# An antibody Fv against Acetobacter PqqD

The binder covers a largely helical face of PqqD, a pyrroloquinoline quinone biosynthesis protein from Acetobacter. The surface mixes exposed hydrophobic side chains with charged ones and extends onto neighboring strands and loops.

Target sequence: MTEHTPSPAETEKALSGTAVTAPDNDLAGADASPKTPDAASFPESTVLKFRRGTRLQYDRVREQWFIQAPERAFFADPVAAEILQLVNGKRSLTALIDTLAAKFSAPRETIAQDVLRMTRDLADKQVLQAV

Starting Fv: VH: QVQLQESGGGLVNLGGSMTLSCVASGFNFSNSFMSWVRQTPEKTLELVAAIFADGRFTYYPDTLKGRVTISRDNAKKTLYLQMSSLNFEDTALYYCARSISSDDPIDYWGQGTTVTVSS VL: DIELTQSPPSLPVSLGDQVSISCRSSQSIEDEDGNNNLHWYLQKPGQSPKLVIYKVSNRASGVPDRFSGSGSGTDFTLKISRVAAEDLGLYFCSQRKGSRLTFGSGTKLEIK

The predicted pose of the binder on its target:
Amino acid sequence: MTEHTPSPAETEKALSGTAVTAPDNDLAGADASPKTPDAASFPESTVLKFRRGTRLQYDRVREQWFIQAPERAFFADPVAAEILQLVNGKRSLTALIDTLAAKFSAPRETIAQDVLRMTRDLADKQVLQAV
Amino acid sequence: QVQLQESGGGLVNLGGSMTLSCVASGFNFSNSFMSWVRQTPEKTLELVAAIFADGRFTYYPDTLKGRVTISRDNAKKTLYLQMSSLNFEDTALYYCARSISSDDPIDYWGQGTTVTVSS
Amino acid sequence: DIELTQSPPSLPVSLGDQVSISCRSSQSIEDEDGNNNLHWYLQKPGQSPKLVIYKVSNRASGVPDRFSGSGSGTDFTLKISRVAAEDLGLYFCSQRKGSRLTFGSGTKLEIK
Repeated sequence: MTEHTPSPAETEKALSGTAVTAPDNDLAGADASPKTPDAASFPESTVLKFRRGTRLQYDRVREQWFIQAPERAFFADPVAAEILQLVNGKRSLTALIDTLAAKFSAPRETIAQDVLRMTRDLADKQVLQAV
Repeated sequence: QVQLQESGGGLVNLGGSMTLSCVASGFNFSNSFMSWVRQTPEKTLELVAAIFADGRFTYYPDTLKGRVTISRDNAKKTLYLQMSSLNFEDTALYYCARSISSDDPIDYWGQGTTVTVSS
Repeated sequence: DIELTQSPPSLPVSLGDQVSISCRSSQSIEDEDGNNNLHWYLQKPGQSPKLVIYKVSNRASGVPDRFSGSGSGTDFTLKISRVAAEDLGLYFCSQRKGSRLTFGSGTKLEIK
């Protein structure tokens, strides 16, 4: 069993194990843009869960959210953490987006776009999976 | 030591405007969910506005939409509340409040700044 | 909107008493995971509110074990087993289902 640190590609996308916070690649501005074509966004009927051994945690000492996976860790920016706290393996993305739209003074369409982009990205990174 | 220091309150005329500020220290402000909560003279607590850590998303109660704006400057660790078209119901003690996320309790409250609306 | 009704509004006590404060919500605040985001705050005279109990039954840091919380769905209770002078003040429950934070009407714990 080995601590998964640091793979340059894997570590730099979300969490730095030592010094550097990853660039904004969650719901935040610049990282909301598509970088490459990928698989289509999940249908809103999709239910997502964290992959086995992967969970969202709050580090009280660093005061930062992170995703702990078996071989690596990712920093989660606070907006990503708001979304991930709603991932429970039971609610659909429709229900998740509706909940966030009730929290935000933003159009549902904008929330949906951000959520679908982020959840696709995290699934590609082996953080989330469809149920 | 966590500190939240509000300022900018005072006496303001009916229909007037003002901006409240809250300077934070002793915690990671840029990762925190922040809100303004007011306490009326009758001691009722009410949410006035909330803002997510990166400043991109905000929430306002329907009764306040259009005349309040919450904002933050994470570099200065400062939270703001702009209020306009003030009426007598806005007279209250205004608290700056911190939560870890929107689903977490308020774990730090400031000392408050008093707004008094008069004719 | 979810209304929180506290009872009693005023609770006169003698030091050392065991007391209970009730918070009732107008609809269930239990989420799909079975969690209830109901919290309790104490505001001592001339002070800001401070967190006492979070998520129904968890004591905040520094809160003595004479405080306990219980309940689910619509009915919640804060219990103080031996009231001390530092426990006097105004108690609020709060809930945050979604981003719509609301507070209870308040219960003043005061000496008879």

All structures and outcomes here come from computer modelling, with nothing measured. Binder residues carry HC for heavy chain or LC for light chain, and unprefixed residues belong to the target. Numbering runs sequentially along each chain rather than following an antibody scheme.

At the start, CDR-H1 meets E63 and P78, while CDR-H2 lies over V79, F104 and I111. CDR-H3 stretches from the strand residues Y58 and W65 to the helical E82 and K103. The light chain reaches N88, R91 and K103.

## CDR-H2 and the surface around F104

Trial 1 makes HC S30K and HC F57Y, and comes out ahead in the prediction. The tyrosine keeps the phenylalanine's packing against F104, A106 and I111, while its hydroxyl adds a hydrogen bond to D114. Tyrosine suits such a spot, where a hydrophobic patch borders an acid. HC position 30 only grazes P78 with either side chain, so the tyrosine is the likelier contributor, though neither change is tested alone. Both enter the current lead.

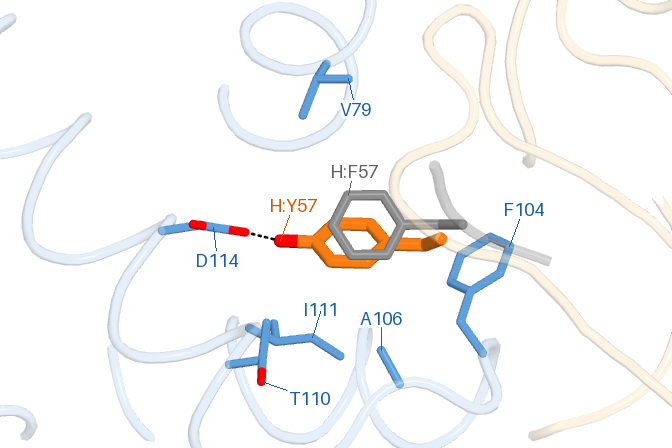
HC F57Y is shown near F104, A106, I111 and D114, with the old side chain gray, the new one orange and target residues blue. Each close-up shows one of several predicted models, with close polar atoms joined by dashes; the discussion ignores those that don't recur across predictions.

Trial 2 combines HC F52G with HC Y57E and is expected to be a much weaker binder. The model cannot place this variant with confidence, so any explanation rests on what is removed. In the current lead, HC F52 packs against V79, E82 and F104, and HC Y57 covers the adjoining patch. Losing both rings probably strips away much of the packing, and a glutamate could also repel D114.

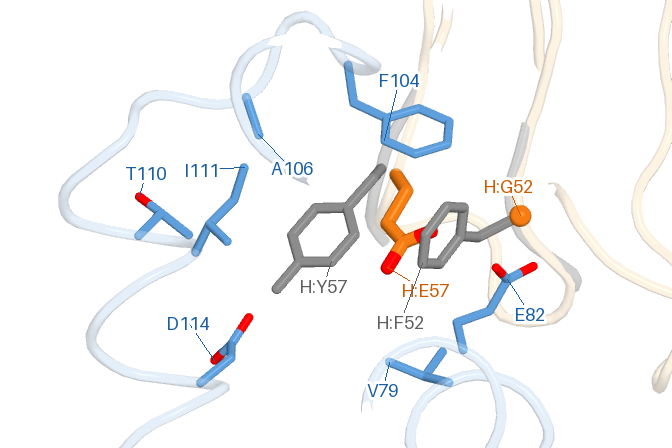
HC Y57E and HC F52G are laid onto the earlier design's pose, near V79, E82, F104, I111 and D114.

## CDR-H3 along the strands and the E82 helix

With HC D54S, HC I100D and LC R96L, trial 3 falls far behind in the prediction. It too lacks a reliable pose. HC I100 normally rests on Y58 and W65, and a carboxylate is a poor substitute against aromatic rings. That is a plausible cause, but the changes to HC D54, beside V79, and LC R96, at the fringe of K103 and F104, may also matter.

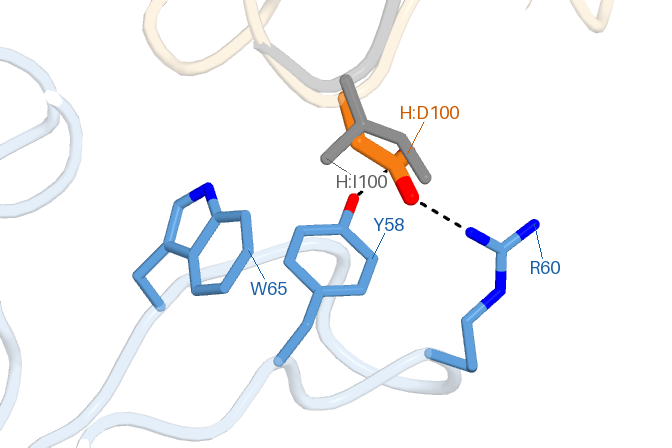
HC I100D is shown beside Y58, R60 and W65.

Trial 4 introduces HC T58S, HC S102P and LC G98E, a set computed to be strongly unfavorable. HC S102 hydrogen-bonds to E82 through both backbone and side chain, and also to K103. Proline has neither a backbone NH nor a hydroxyl, and it only packs against E82 and F104. HC position 58 keeps its backbone bond to S105 and LC position 98 stays peripheral, which makes the proline the main suspect.

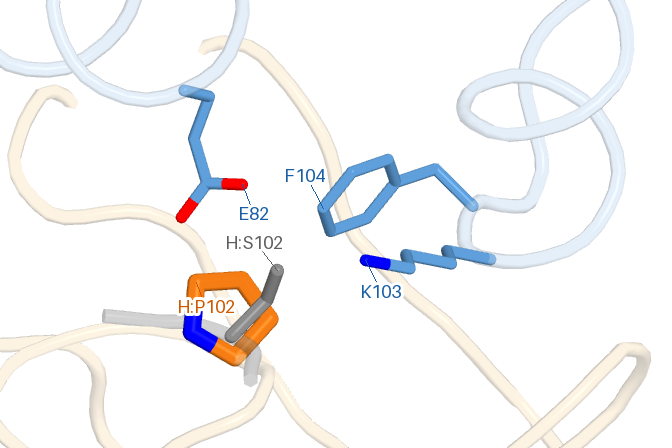
HC S102P is shown with E82, K103 and F104.

Trial 5, HC I100L with HC S101T, is expected to be a weaker binder. The threonine improves on the serine's glancing contacts, packing against W65 and E82 and hydrogen-bonding to Q85. The leucine, however, holds Y58 and loses W65, and the salt bridge from LC D33 to R91 also disappears. Branching close to the backbone, as in isoleucine, may fit the aromatic pair better.

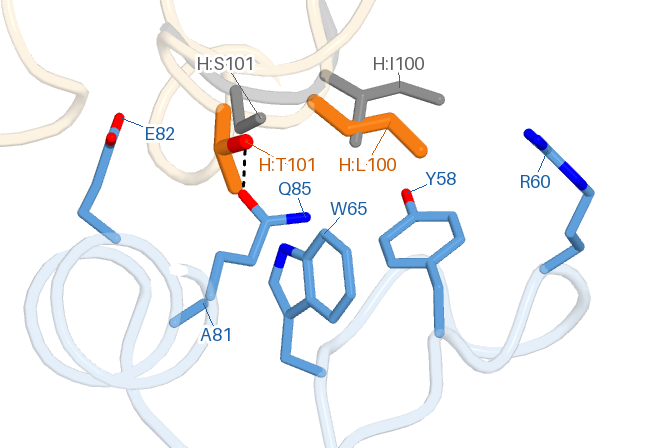
HC S101T and HC I100L are shown near Y58, W65, E82 and Q85.

## The flanking loops and the middle of the interface

Trial 6 brings together HC N31V, LC G98D and LC S99D, and comes out well behind in the prediction. Valine preserves the packing of HC N31 on P78 but cannot make its hydrogen bond to the E63 backbone. HC N28 picks up a bond to that backbone, apparently without compensating. The aspartates sit near the helix end at A102 and K103 but form no salt bridge, so they may pay for shedding water with little return.

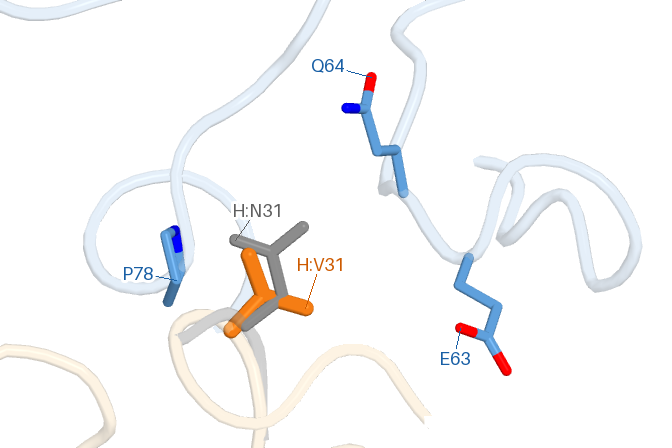
HC N31V is shown with E63, Q64 and P78.

The changes in trial 7, HC K30R, HC R56P and LC S99T, are computed to be unfavorable. HC R56 packs on V79 and forms a salt bridge with D114, both of which proline trades for contact with A106. The threonine gains packing on A102 and K103, and the new arginine remains marginal. The lost salt bridge may outweigh the relief of removing a positive charge near R117.

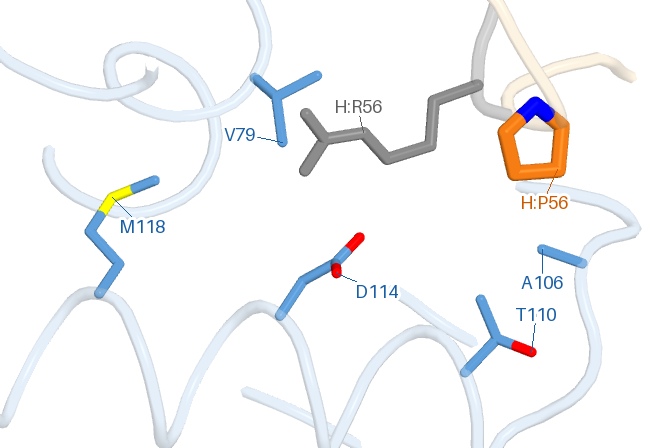
HC R56P is shown near V79, A106 and D114.

Trial 8 carries HC I100V, HC S101L and LC G98F, and is expected to be a stronger binder. Valine, branched like isoleucine, retains both Y58 and W65. Where serine made only light contact, leucine packs against W65, P78, A81, E82 and Q85, filling the space between strand and helix. The phenylalanine merely brushes A102, and HC S102 loses its bond to K103. The leucine's packing is the most apparent explanation, although it is not isolated. All three changes pass into the current lead.

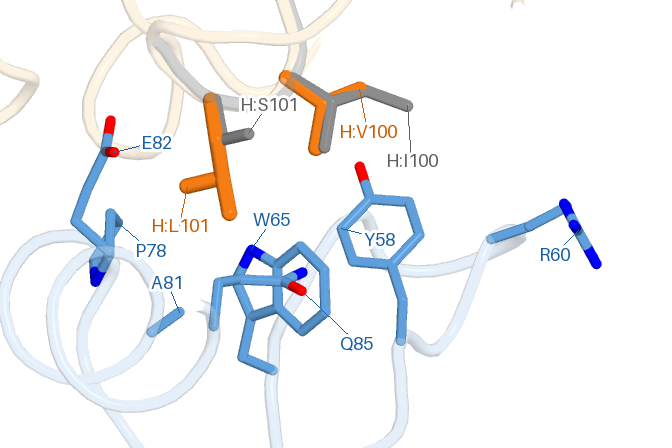
HC S101L and HC I100V are shown among Y58, W65, P78, A81, E82 and Q85.

For trial 9 the changes are HC Y57L, HC Y59L and HC L101A, and the result is computed to be highly unfavorable. HC L57 still reaches F104 but gives up A106, I111 and the bond to D114. Alanine is too short to fill the space beside W65. HC L59 gains some packing on K103, which seems small against the thinning of two separate patches.

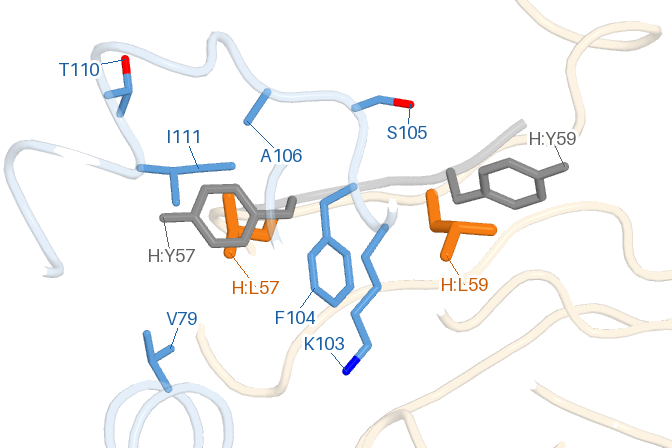
HC Y57L and HC Y59L are shown near K103, F104, A106 and I111.

Trial 10 tests HC F33L, HC R98Y and HC L101Q, and lands far behind in the prediction. HC position 33 loses its contact with F104. HC R98, which forms a salt bridge with E63 in the current lead, becomes a tyrosine that only skims Y58. The glutamine keeps W65 and E82 and bonds to the P78 backbone, but packs less widely than leucine. Any of these losses could contribute.

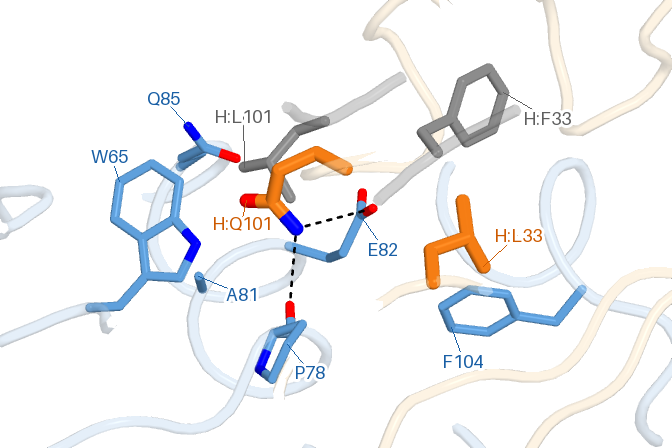
HC L101Q and HC F33L are shown with W65, P78, E82 and F104.

## Around F104 and E63

Trial 11 changes only HC F52H and comes out ahead in the prediction. Histidine keeps a ring against F104 but gives up packing on V79 and E82. Nearby, HC Y57 gains V79 and HC Y59 settles on S105, while HC F33 and HC S102 lose F104 and HC T58 loses its bond to S105. These mixed shifts do not clearly explain the gain, though a smaller, more polar ring may be easier to accommodate near E82. The histidine joins the current lead.

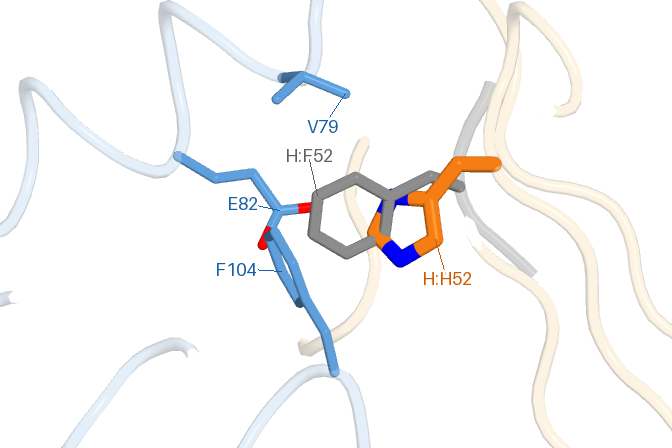
HC F52H is shown with V79, E82 and F104.

HC N31L, alone in trial 12, is expected to give a weaker binder. Leucine packs against Q64, F75 and P78, but forfeits the asparagine's hydrogen bonds to Q64 and the E63 backbone. The bonds from HC N28 to the R62 and E63 backbones go too, as does the HC R98 salt bridge. The asparagine appears to support a polar network that added hydrophobic contact cannot replace, consistent with the valine in trial 6.

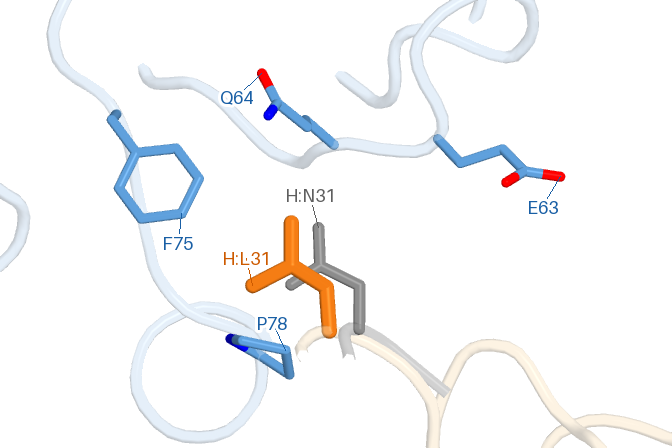
HC N31L is shown among E63, Q64, F75 and P78.

Trial 13 makes HC R98L, which is computed to be unfavorable. The salt bridge to E63 is gone, and the shorter, neutral leucine finds no lasting partner. HC L101 also slips off A81, and LC S99 loses a bond to the F104 backbone. Together with trial 10, this suggests that the position needs arginine's reach and charge.

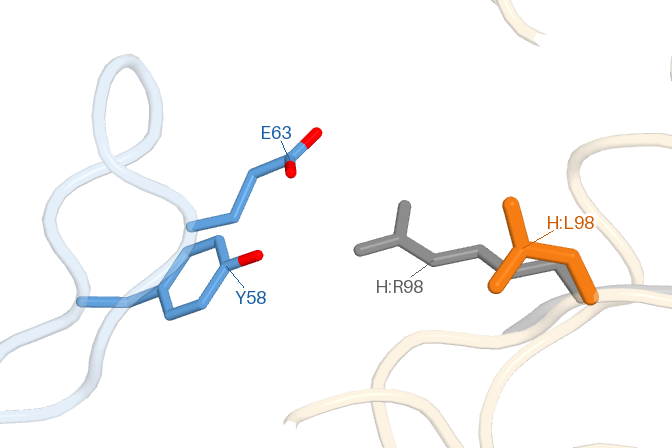
HC R98L is shown near Y58 and E63.

## The light chain contacts and their heavy chain neighbors

Trial 14 combines HC D54N, HC Y57V and LC D33Q, and is expected to be a far weaker binder. The pose shifts. Valine touches F104 and A14 but loses the tyrosine's hold on V79, A106, I111 and D114. LC Q33 exchanges a salt bridge with R91 for packing on L86 and a bond to the Q85 backbone. HC N54 removes a close approach of like charges with D77, but any benefit seems overwhelmed by the lost contacts.

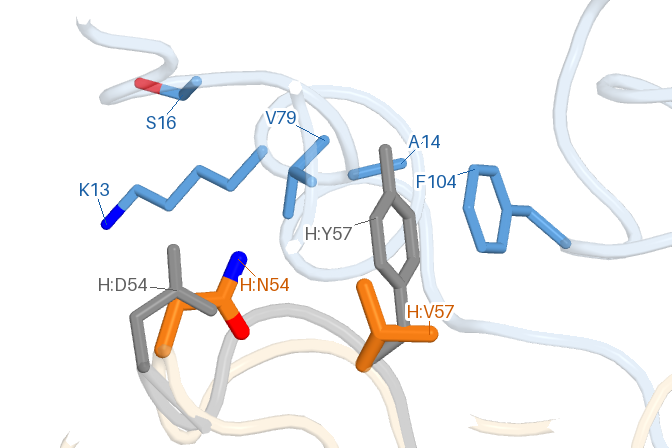
HC Y57V and HC D54N are shown near A14, V79 and F104, with the old binder laid onto the new pose.

In trial 15, LC S99W comes out behind in the prediction. In the current lead this serine hydrogen-bonds to the backbone of K103 and F104, at the end of their helix. Tryptophan replaces those bonds with packing on A102 and K103, while HC Y59 and HC D103 lose packing on S105 and K103 respectively. The site seems to favor a small donor that fits close to the backbone, and even the threonine and aspartate tried earlier made no such bonds.

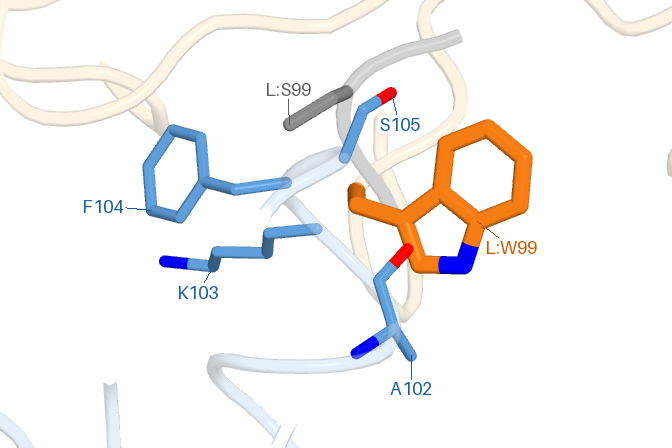
LC S99W is shown beside A102, K103, F104 and S105.

Trial 16 pairs HC D54L with LC F98W and is computed to be unfavorable. Leucine turns the like-charge approach to D77 into packing, and HC H52 gains a hydrogen bond to E82. Yet the tryptophan only grazes A102, where phenylalanine now packs, and HC Y59 and HC D103 again lose their packing. The larger ring may crowd this edge, though the two changes cannot be separated.

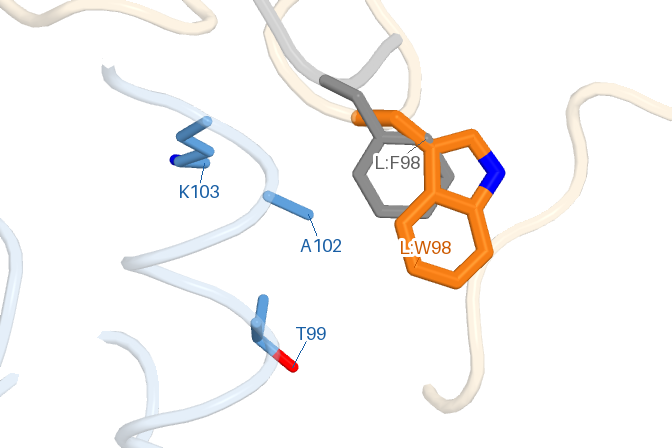
LC F98W is shown near T99, A102 and K103.

Trial 17 applies HC F27I, HC S102D and HC Y108D, and trails by a wide margin in the prediction. HC D102 gains a salt bridge with K103, but loses the serine's hydrogen bonds to E82 and puts a negative charge beside that glutamate. The other two positions have only slight contact with E63 to begin with. As with the proline, losing the bonds to E82 is the likeliest cause.

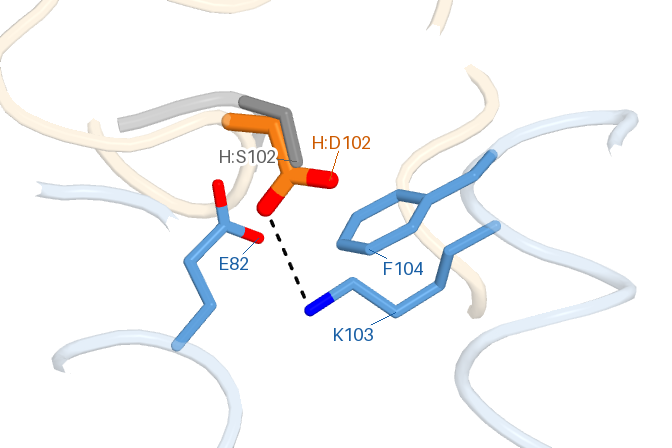
HC S102D is shown with E82, K103 and F104.

## What the predictions favor on PqqD

The best design is the one from trial 11, carrying HC S30K, HC F52H, HC F57Y, HC I100V, HC S101L and LC G98F. It comes out far ahead of the starting Fv in the prediction, with a confidently modelled interface.

Final Fv: VH: QVQLQESGGGLVNLGGSMTLSCVASGFNFKNSFMSWVRQTPEKTLELVAAIHADGRYTYYPDTLKGRVTISRDNAKKTLYLQMSSLNFEDTALYYCARSVLSDDPIDYWGQGTTVTVSS VL: DIELTQSPPSLPVSLGDQVSISCRSSQSIEDEDGNNNLHWYLQKPGQSPKLVIYKVSNRASGVPDRFSGSGSGTDFTLKISRVAAEDLGLYFCSQRKFSRLTFGSGTKLEIK

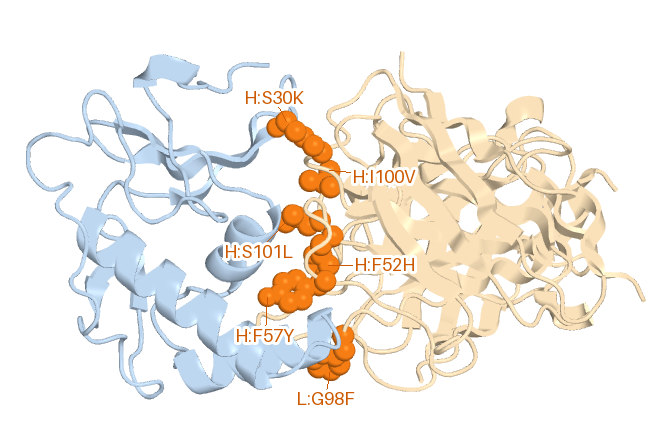
The whole final complex is shown with the target pale blue, the binder pale orange and side chains that differ from the start as orange spheres.

The predictions favor close packing on two patches. Around F104, that means tyrosine at HC 57, spanning the hydrophobic surface to D114, and a ring at HC 52, where histidine is preferred to phenylalanine. Around W65, it means valine or isoleucine at HC 100 and leucine at HC 101. These preferences, apart from the histidine, are inferred from combined changes.

The surrounding positions call for specific polar partners. Changes made alone support asparagine at HC 31 and arginine at HC 98 for the E63 region, and serine at LC 99 for the K103 and F104 backbone. Combined trials also point to keeping HC S102 against E82, HC R56 against D114 and LC D33 against R91.

The changes to avoid are those that shrink HC Y57 or HC L101, put acids against E82 or the aromatic patches, or trade a well-placed hydrogen bond or salt bridge for hydrophobic bulk. Extra packing is predicted to help where it fills open space and leaves those polar anchors largely intact.